# Reading an antibody interface on a PemK/MazF toxin

The target is a bacterial PemK/MazF family toxin from a type II toxin-antitoxin system. Its binding site spans strands and loops, offering basic side chains, a polar loop and a patch of leucines and prolines.

Target sequence: MTGSSDQPFIRRDVVLVNFLFSEETGSKRRPVLVLSSPEYHQGRQESVVAAVTSNTRRVLPGDLLMDDWEHAGLPLPSVVTGIIRTIKQGMIERKLGQVSDKDMANVEINLINTLGLKG

Starting antibody Fv: VH: QVQLVQSGAEVKKPGASVKVSCKAFGYTFDYFDIHWVRQAPGQGLEWVGWIDPDSAKTNYAQKFQGRVTMTRDTSISTAYMELSRLRSDDTAVYYCARGSSDTRILSIWGQGTMVTVSS VL: DIQMTQSPSSVSASVGDRVTIACRASESIDDELNWYQQRPGKAPQLLIYAAANLYSGVPSRFSGSGSGTDFTLTINSLQPEDFATYYCQQGKKEPLTFGGGTKLEIK

Structure prediction before any mutation:
Amino acid sequence: MTGSSDQPFIRRDVVLVNFLFSEETGSKRRPVLVLSSPEYHQGRQESVVAAVTSNTRRVLPGDLLMDDWEHAGLPLPSVVTGIIRTIKQGMIERKLGQVSDKDMANVEINLINTLGLKG
Amino acid sequence: QVQLVQSGAEVKKPGASVKVSCKAFGYTFDYFDIHWVRQAPGQGLEWVGWIDPDSAKTNYAQKFQGRVTMTRDTSISTAYMELSRLRSDDTAVYYCARGSSDTRILSIWGQGTMVTVSS
Amino acid sequence: DIQMTQSPSSVSASVGDRVTIACRASESIDDELNWYQQRPGKAPQLLIYAAANLYSGVPSRFSGSGSGTDFTLTINSLQPEDFATYYCQQGKKEPLTFGGGTKLEIK
């Protein structure tokens, strides 16, 4: 009954991810929104995330301009983009906060539409 | 109310070390990088490096590698930059600045600490 | 390292004028370009981030534009408090680099 999920990061968490690729001469950290469920995280090392950006001038189909960006721990007005990625859980450095219920509901609507799923 | 407050001016001889402090107020210290940027008298701005207060990870500009050490004390929300083997061309105002998590935006700056290196 | 070139190095203008400052990167930095204002004796302050987004509390007479390598900062209807030095900074790659600055003097 103990030792269930001790994952530090769960769905709705806004987390900081370290992207250390060979194309970079230094480390670059970016906020992302965790989309995948705790069940998805069990037994694997991956997490599914949406990229988050402070460039609010270009809100494309599938993007959500956040109402409650500060509540989510972001220092600037931000967009949850429709850019979905799979990352290794070990790339997550820390939690910044969580998206609000309202923002998460809208992210979910956007995901359904982006992926062409029946809502 | 969000601010960074730095330690006072320092006068040092060549070969000495200096340690500048930067205390954060009004935000969660661990959530954002602290960058250090210096400005020689009458000159432009030069990036020194950053520290992640949560992990203590650092990255330094190559020019300062081996002479600079950045540390922090999270219990008092304070970052430090120590520069060793000082030369006269290290004379500058040293600023700390809070980095954005997503694009290396320096959103909040300390007031600066003048470090003068002279014989 | 990405070199940032600002022009002009100084400009003199009257209250009410429109002023444009250019910043060029030695390679593409996409939109990862920030602008800072530094008044004499003060720390820099963020004005514009990600090329064109106004930071909180910055007057709407400031605007930024550009992408890739060529960027501009525009001040519409110059005010006396805009007397300062302006710096661009790229955030695309480490080391972070700044332009040489543009000193704006009010006639």

Every structure and binding effect described here is computed rather than measured. H: and L: mark the antibody's heavy and light chains, and target residues have no prefix. Numbering is sequential along each chain. Each variant is built on, and compared with, the best design so far, called the baseline.

## Acidic residues in CDR-H1 and CDR-L1

What happens when we change H:Asp33 to Glu and L:Glu32 to Trp together?

Result: A predicted loss, so the baseline stays. Originally, H:Asp33 forms a salt bridge with Arg29, and L:Glu32 pairs with Lys28 and Arg30. The variant cannot be placed reliably on the target. Lengthening one acid or replacing the other with a bulky ring could disturb these pairings, but we cannot separate the two effects.

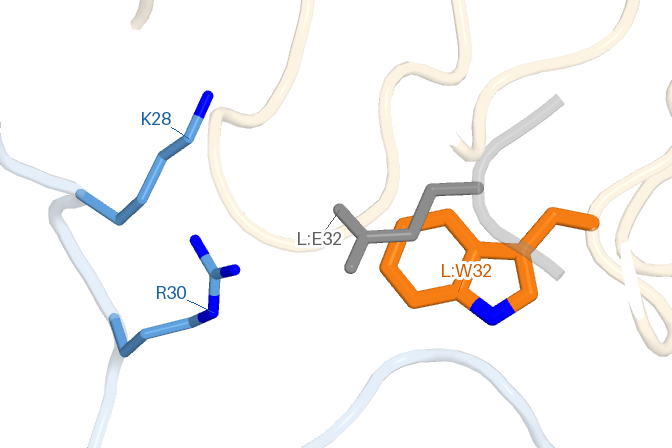
L:Glu32 to Trp beside Lys28 and Arg30, with the old side chain gray, the new one orange and target residues blue. Here and below, any dashes link polar atoms that lie close in one sampled model; the description keeps to bonds found in a majority of the models.

How about the neighboring position, L:Asp31 to Leu?

Result: The predicted effect is negative, and aspartate stays. It hydrogen-bonds to Asn55, which a leucine side chain cannot do. That may explain the loss, though the variant's binding geometry is uncertain.

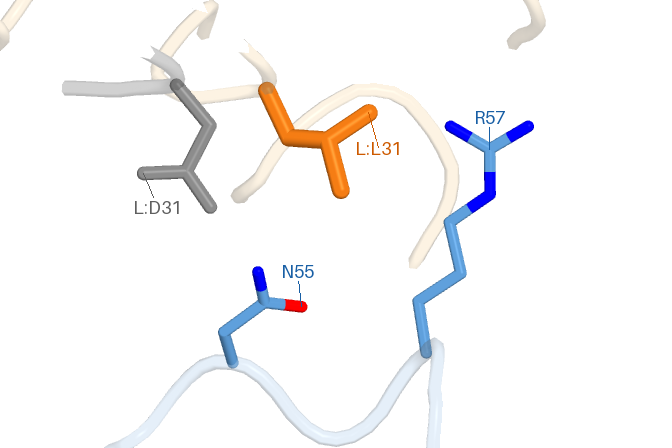
L:Asp31 to Leu, with target Asn55 and Arg57.

## CDR-H3 and CDR-H2

What follows from changing H:Ser100 to Trp in CDR-H3?

Result: A predicted gain, and this variant becomes the baseline. Serine only grazes Pro75, whereas tryptophan lies against Leu16, Pro31, Leu74, Pro75 and Leu96. Its broad ring probably helps by burying this nonpolar patch. Next door, H:Ser101 gains a hydrogen bond to the Arg29 backbone.

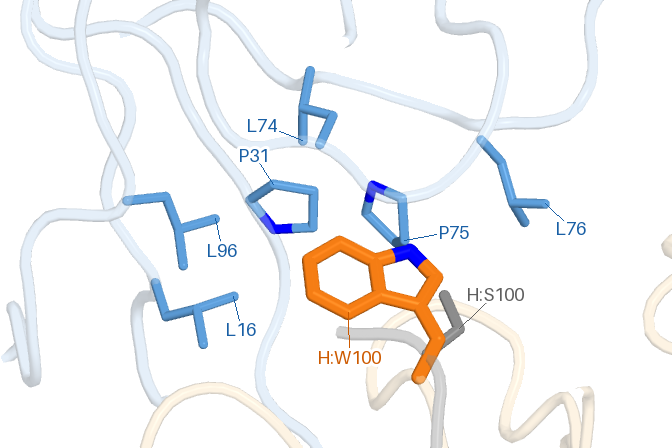
H:Ser100 to Trp, with target Leu16, Pro31, Leu74, Pro75 and Leu96.

What does a longer acid do in CDR-H2, H:Asp54 to Glu?

Result: Predicted binding is about the same, so we keep aspartate. Both acids form a salt bridge with Arg94, suggesting that this pairing accommodates either length.

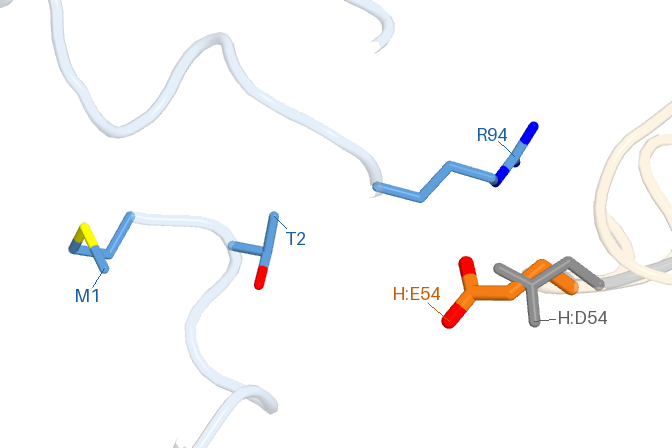
H:Asp54 to Glu, with target Arg94.

Suppose we remove a charge in CDR-H3, changing H:Asp102 to Asn?

Result: This variant is a poorer predicted binder and is set aside. Both residues rest against Pro31 and make a backbone-to-backbone hydrogen bond with Arg29, so the contacts do not explain the difference. A negative charge may simply suit this basic neighborhood.

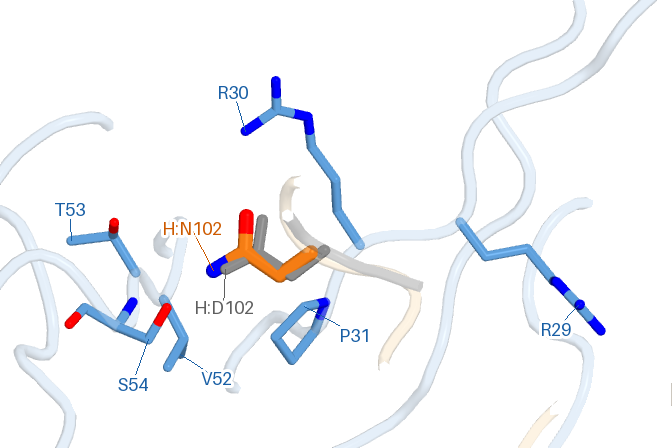
H:Asp102 to Asn, with target Arg29, Arg30, Pro31 and Ser54.

And if we change H:Arg104 to Leu in the same loop?

Result: There is no clear predicted change, and arginine remains. It lies against Lys28, close to another positive charge, while leucine finds no lasting partner. Relief of repulsion may offset the lost packing.

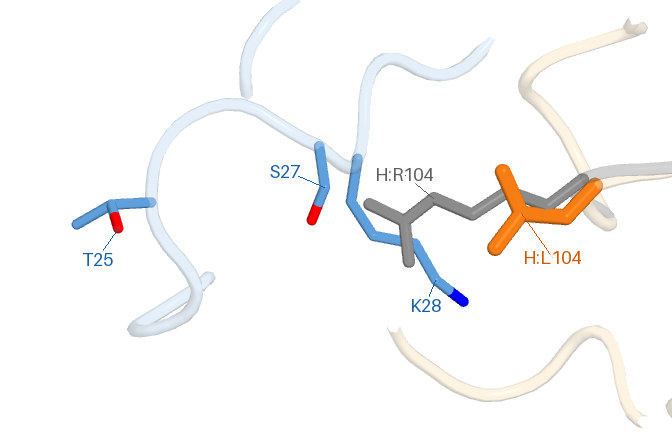
H:Arg104 to Leu, with target Thr25, Ser27 and Lys28.

What comes of pairing H:Trp100 to Gly with H:Arg104 to Pro?

Result: A large predicted loss, so neither is kept. The baseline has tryptophan on the nonpolar patch and arginine against Lys28, but no dependable arrangement emerges for the variant. Removing the ring is a plausible cause, although glycine's flexibility and proline's rigidity could also reshape the loop.

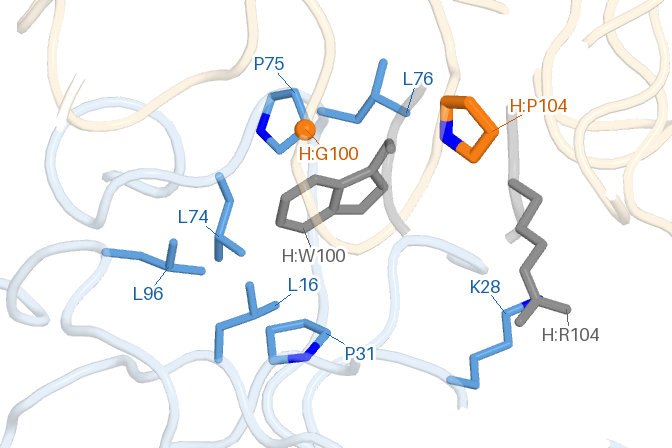
H:Trp100 to Gly and H:Arg104 to Pro, with target Lys28, Pro31, Leu74 and Pro75.

## Across the light and heavy loops

How does the design respond to L:Asn53 to Tyr in CDR-L2?

Result: The predicted effect is strongly negative, and asparagine stays. Its small amide sits against Arg57 and hydrogen-bonds to Asn55 and Thr56, including the latter's backbone. Tyrosine may be too large for this network, though the variant's placement is unresolved.

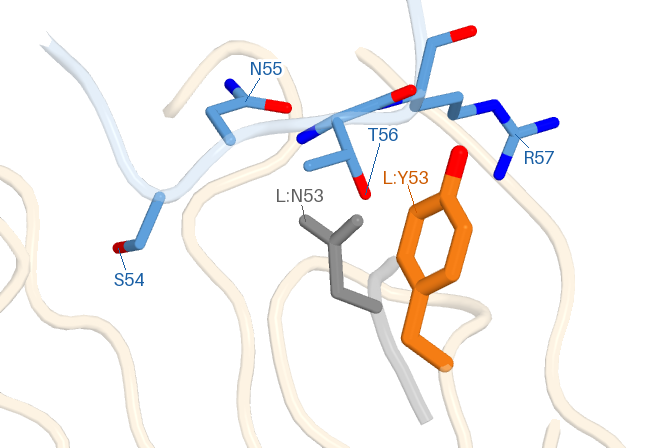
L:Asn53 to Tyr, with target Ser54, Asn55, Thr56 and Arg57.

What about shortening H:Lys57 to Ser in CDR-H2?

Result: The predicted effect is roughly neutral, leaving the baseline unchanged. Here lysine only brushes Asn18 and Ser27, and serine makes no persistent contact, so there seems little to lose.

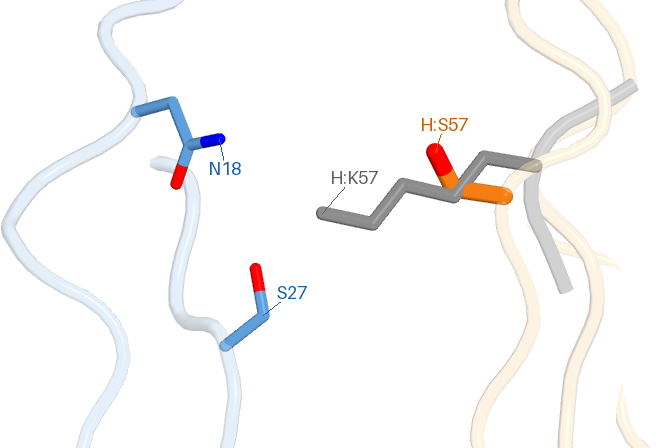
H:Lys57 to Ser, with target Asn18 and Ser27.

What if H:Asp102 to Phe accompanies L:Glu94 to Leu in CDR-L3?

Result: We get a far poorer predicted binder and keep neither substitution. In the baseline, H:Asp102 meets Arg29 and Pro31, while L:Glu94 skims Thr25, Gly26 and Ser27. The variant yields no trustworthy complex. Trading two acids for hydrophobic groups may suit this basic, polar surface badly, but neither can be singled out.

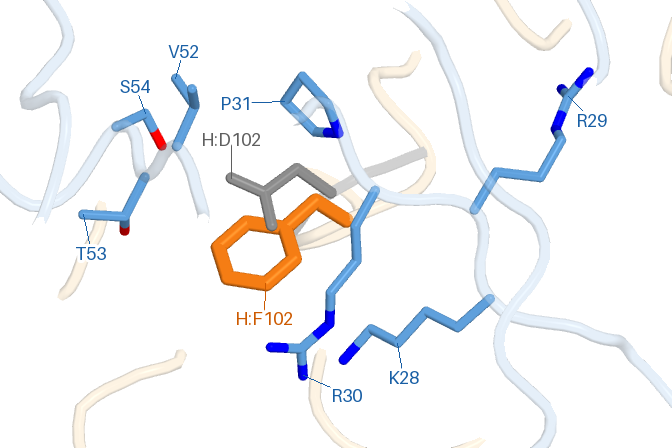
H:Asp102 to Phe, with target Arg29, Arg30, Pro31 and Ser54.

Within CDR-H1, what do H:Asp30 to Ile and H:Asp33 to Pro do together?

Result: Predicted binding hardly moves, and both aspartates stay. Either residue at H:30 only grazes Arg94, while proline gives up the salt bridge to Arg29. That bridge appears dispensable here, unless the paired changes compensate for its loss.

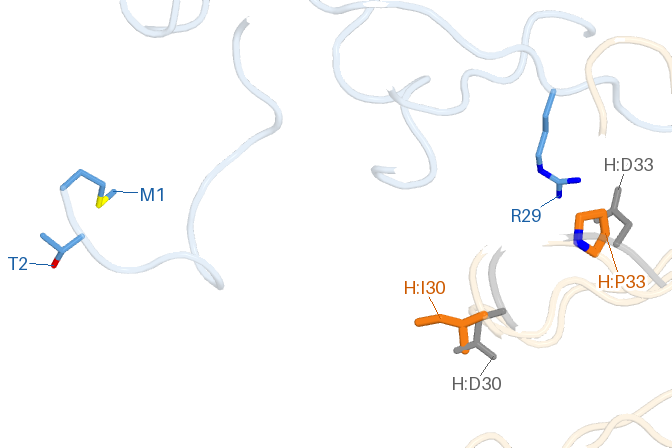
H:Asp30 to Ile and H:Asp33 to Pro, with target Met1, Thr2 and Arg29.

What should we expect from L:Lys92 to Gly in CDR-L3?

Result: Neither a clear predicted gain nor a loss, so lysine stays. It makes glancing contact with Lys28, as glycine does with Thr25 and Lys28, suggesting a peripheral position.

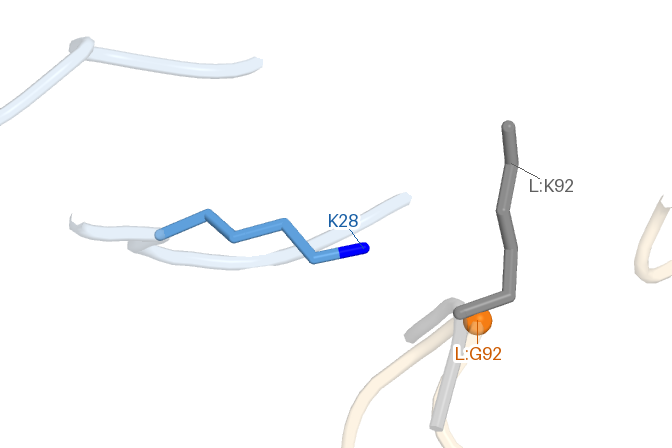
L:Lys92 to Gly, with target Lys28.

## CDR-H3 and the CDR1 loops

What happens on changing H:Ser101 to Tyr?

Result: A large predicted gain makes this the baseline. Serine touches Arg29 and hydrogen-bonds to its backbone. Tyrosine lies against both Arg29 and Leu16 and hydrogen-bonds to Arg94, so a ring with a polar tip seems well matched to this mixed surface.

The surroundings shift too, and may contribute. H:Trp50 meets Arg29, H:Lys57 forms a salt bridge with Glu93, and H:Asp102 trades its backbone bond with Arg29 for a hydrogen bond to Thr53. Meanwhile, H:Trp100 releases Leu16 and Pro31.

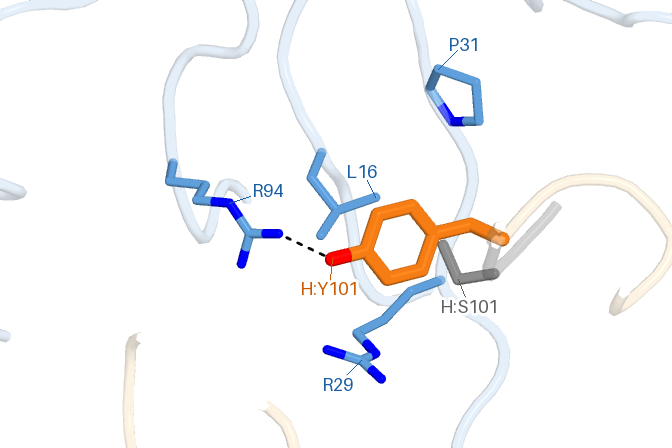
H:Ser101 to Tyr, with target Leu16, Arg29, Pro31 and Arg94.

How do H:Tyr31 to His and H:Thr103 to Arg fare together?

Result: The variant is a better predicted binder, and both substitutions enter the baseline. Histidine keeps tyrosine's packing against Leu96, but loses its Gly73 contacts and the hydrogen bonds to Arg94 and Leu96. Arginine hydrogen-bonds to Thr53, where threonine had no stable partner. H:Trp100 regains Pro31, while H:Asp102 leaves Thr53 and H:Lys57 loses its salt bridge. Arginine's reach may help, but neither substitution is tested alone.

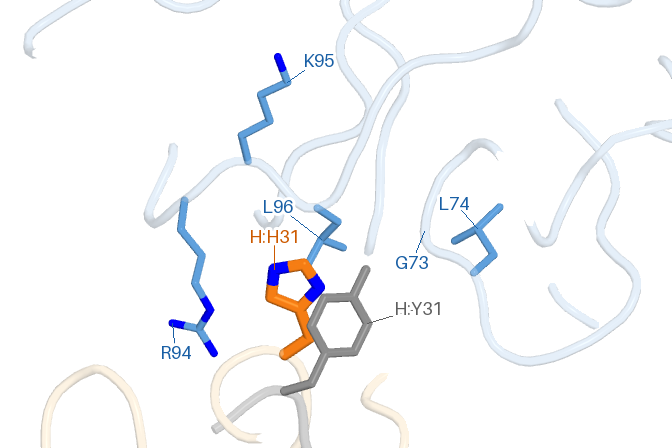
H:Tyr31 to His, with target Gly73, Arg94 and Leu96.

What does a small polar replacement do, L:Asp31 to Ser?

Result: The predicted effect is negative, so aspartate remains. Its hydrogen bond to Asn55 gives way to a faint touch. Since leucine also brings a predicted loss, this position probably needs both reach and polarity, and perhaps the charge.

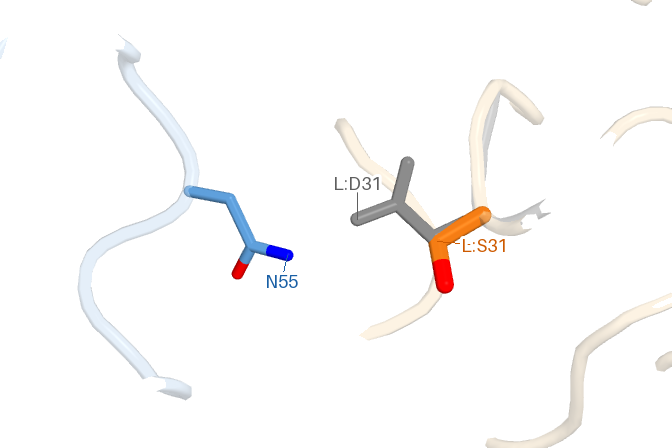
L:Asp31 to Ser, with target Asn55.

## The whole interface

The best design combines H:Tyr31 to His, H:Ser100 to Trp, H:Ser101 to Tyr and H:Thr103 to Arg. It is a far better predicted binder than the start, with a confidently modelled interface.

Final sequence: VH: QVQLVQSGAEVKKPGASVKVSCKAFGYTFDHFDIHWVRQAPGQGLEWVGWIDPDSAKTNYAQKFQGRVTMTRDTSISTAYMELSRLRSDDTAVYYCARGWYDRRILSIWGQGTMVTVSS VL: DIQMTQSPSSVSASVGDRVTIACRASESIDDELNWYQQRPGKAPQLLIYAAANLYSGVPSRFSGSGSGTDFTLTINSLQPEDFATYYCQQGKKEPLTFGGGTKLEIK

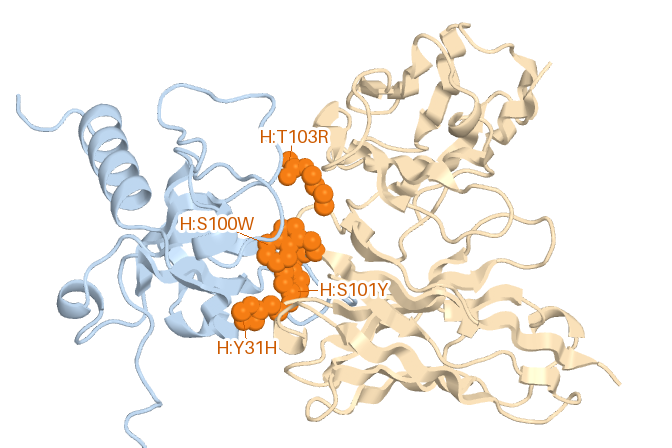
The final complex, with the target pale blue, the binder pale orange and side chains that differ from the start as orange spheres.

What, then, does this target want? The predictions favor aromatic residues in CDR-H3: tryptophan at H:100 against Pro31, Leu74 and Pro75, and tyrosine at H:101 reaching Leu16, Arg29 and Arg94. They also favor H:His31 and H:Arg103 as a pair.

Around that core, they favor compact polar partners. H:Asp102 pairs with Arg30 and Ser54 in the final model, L:Asp31 bonds to Asn55, and L:Asn53 fits the loop from Asn55 to Arg57. H:Asp52 bridges Arg29 and Arg94, though no variant tests it. H:54, H:57, H:104 and L:92 tolerate the single substitutions tried.

For predicted binding, the changes to avoid are neutralizing H:Asp102, giving up the hydrogen bond at L:31, putting a bulky ring at L:53, and combining glycine at H:100 with proline at H:104.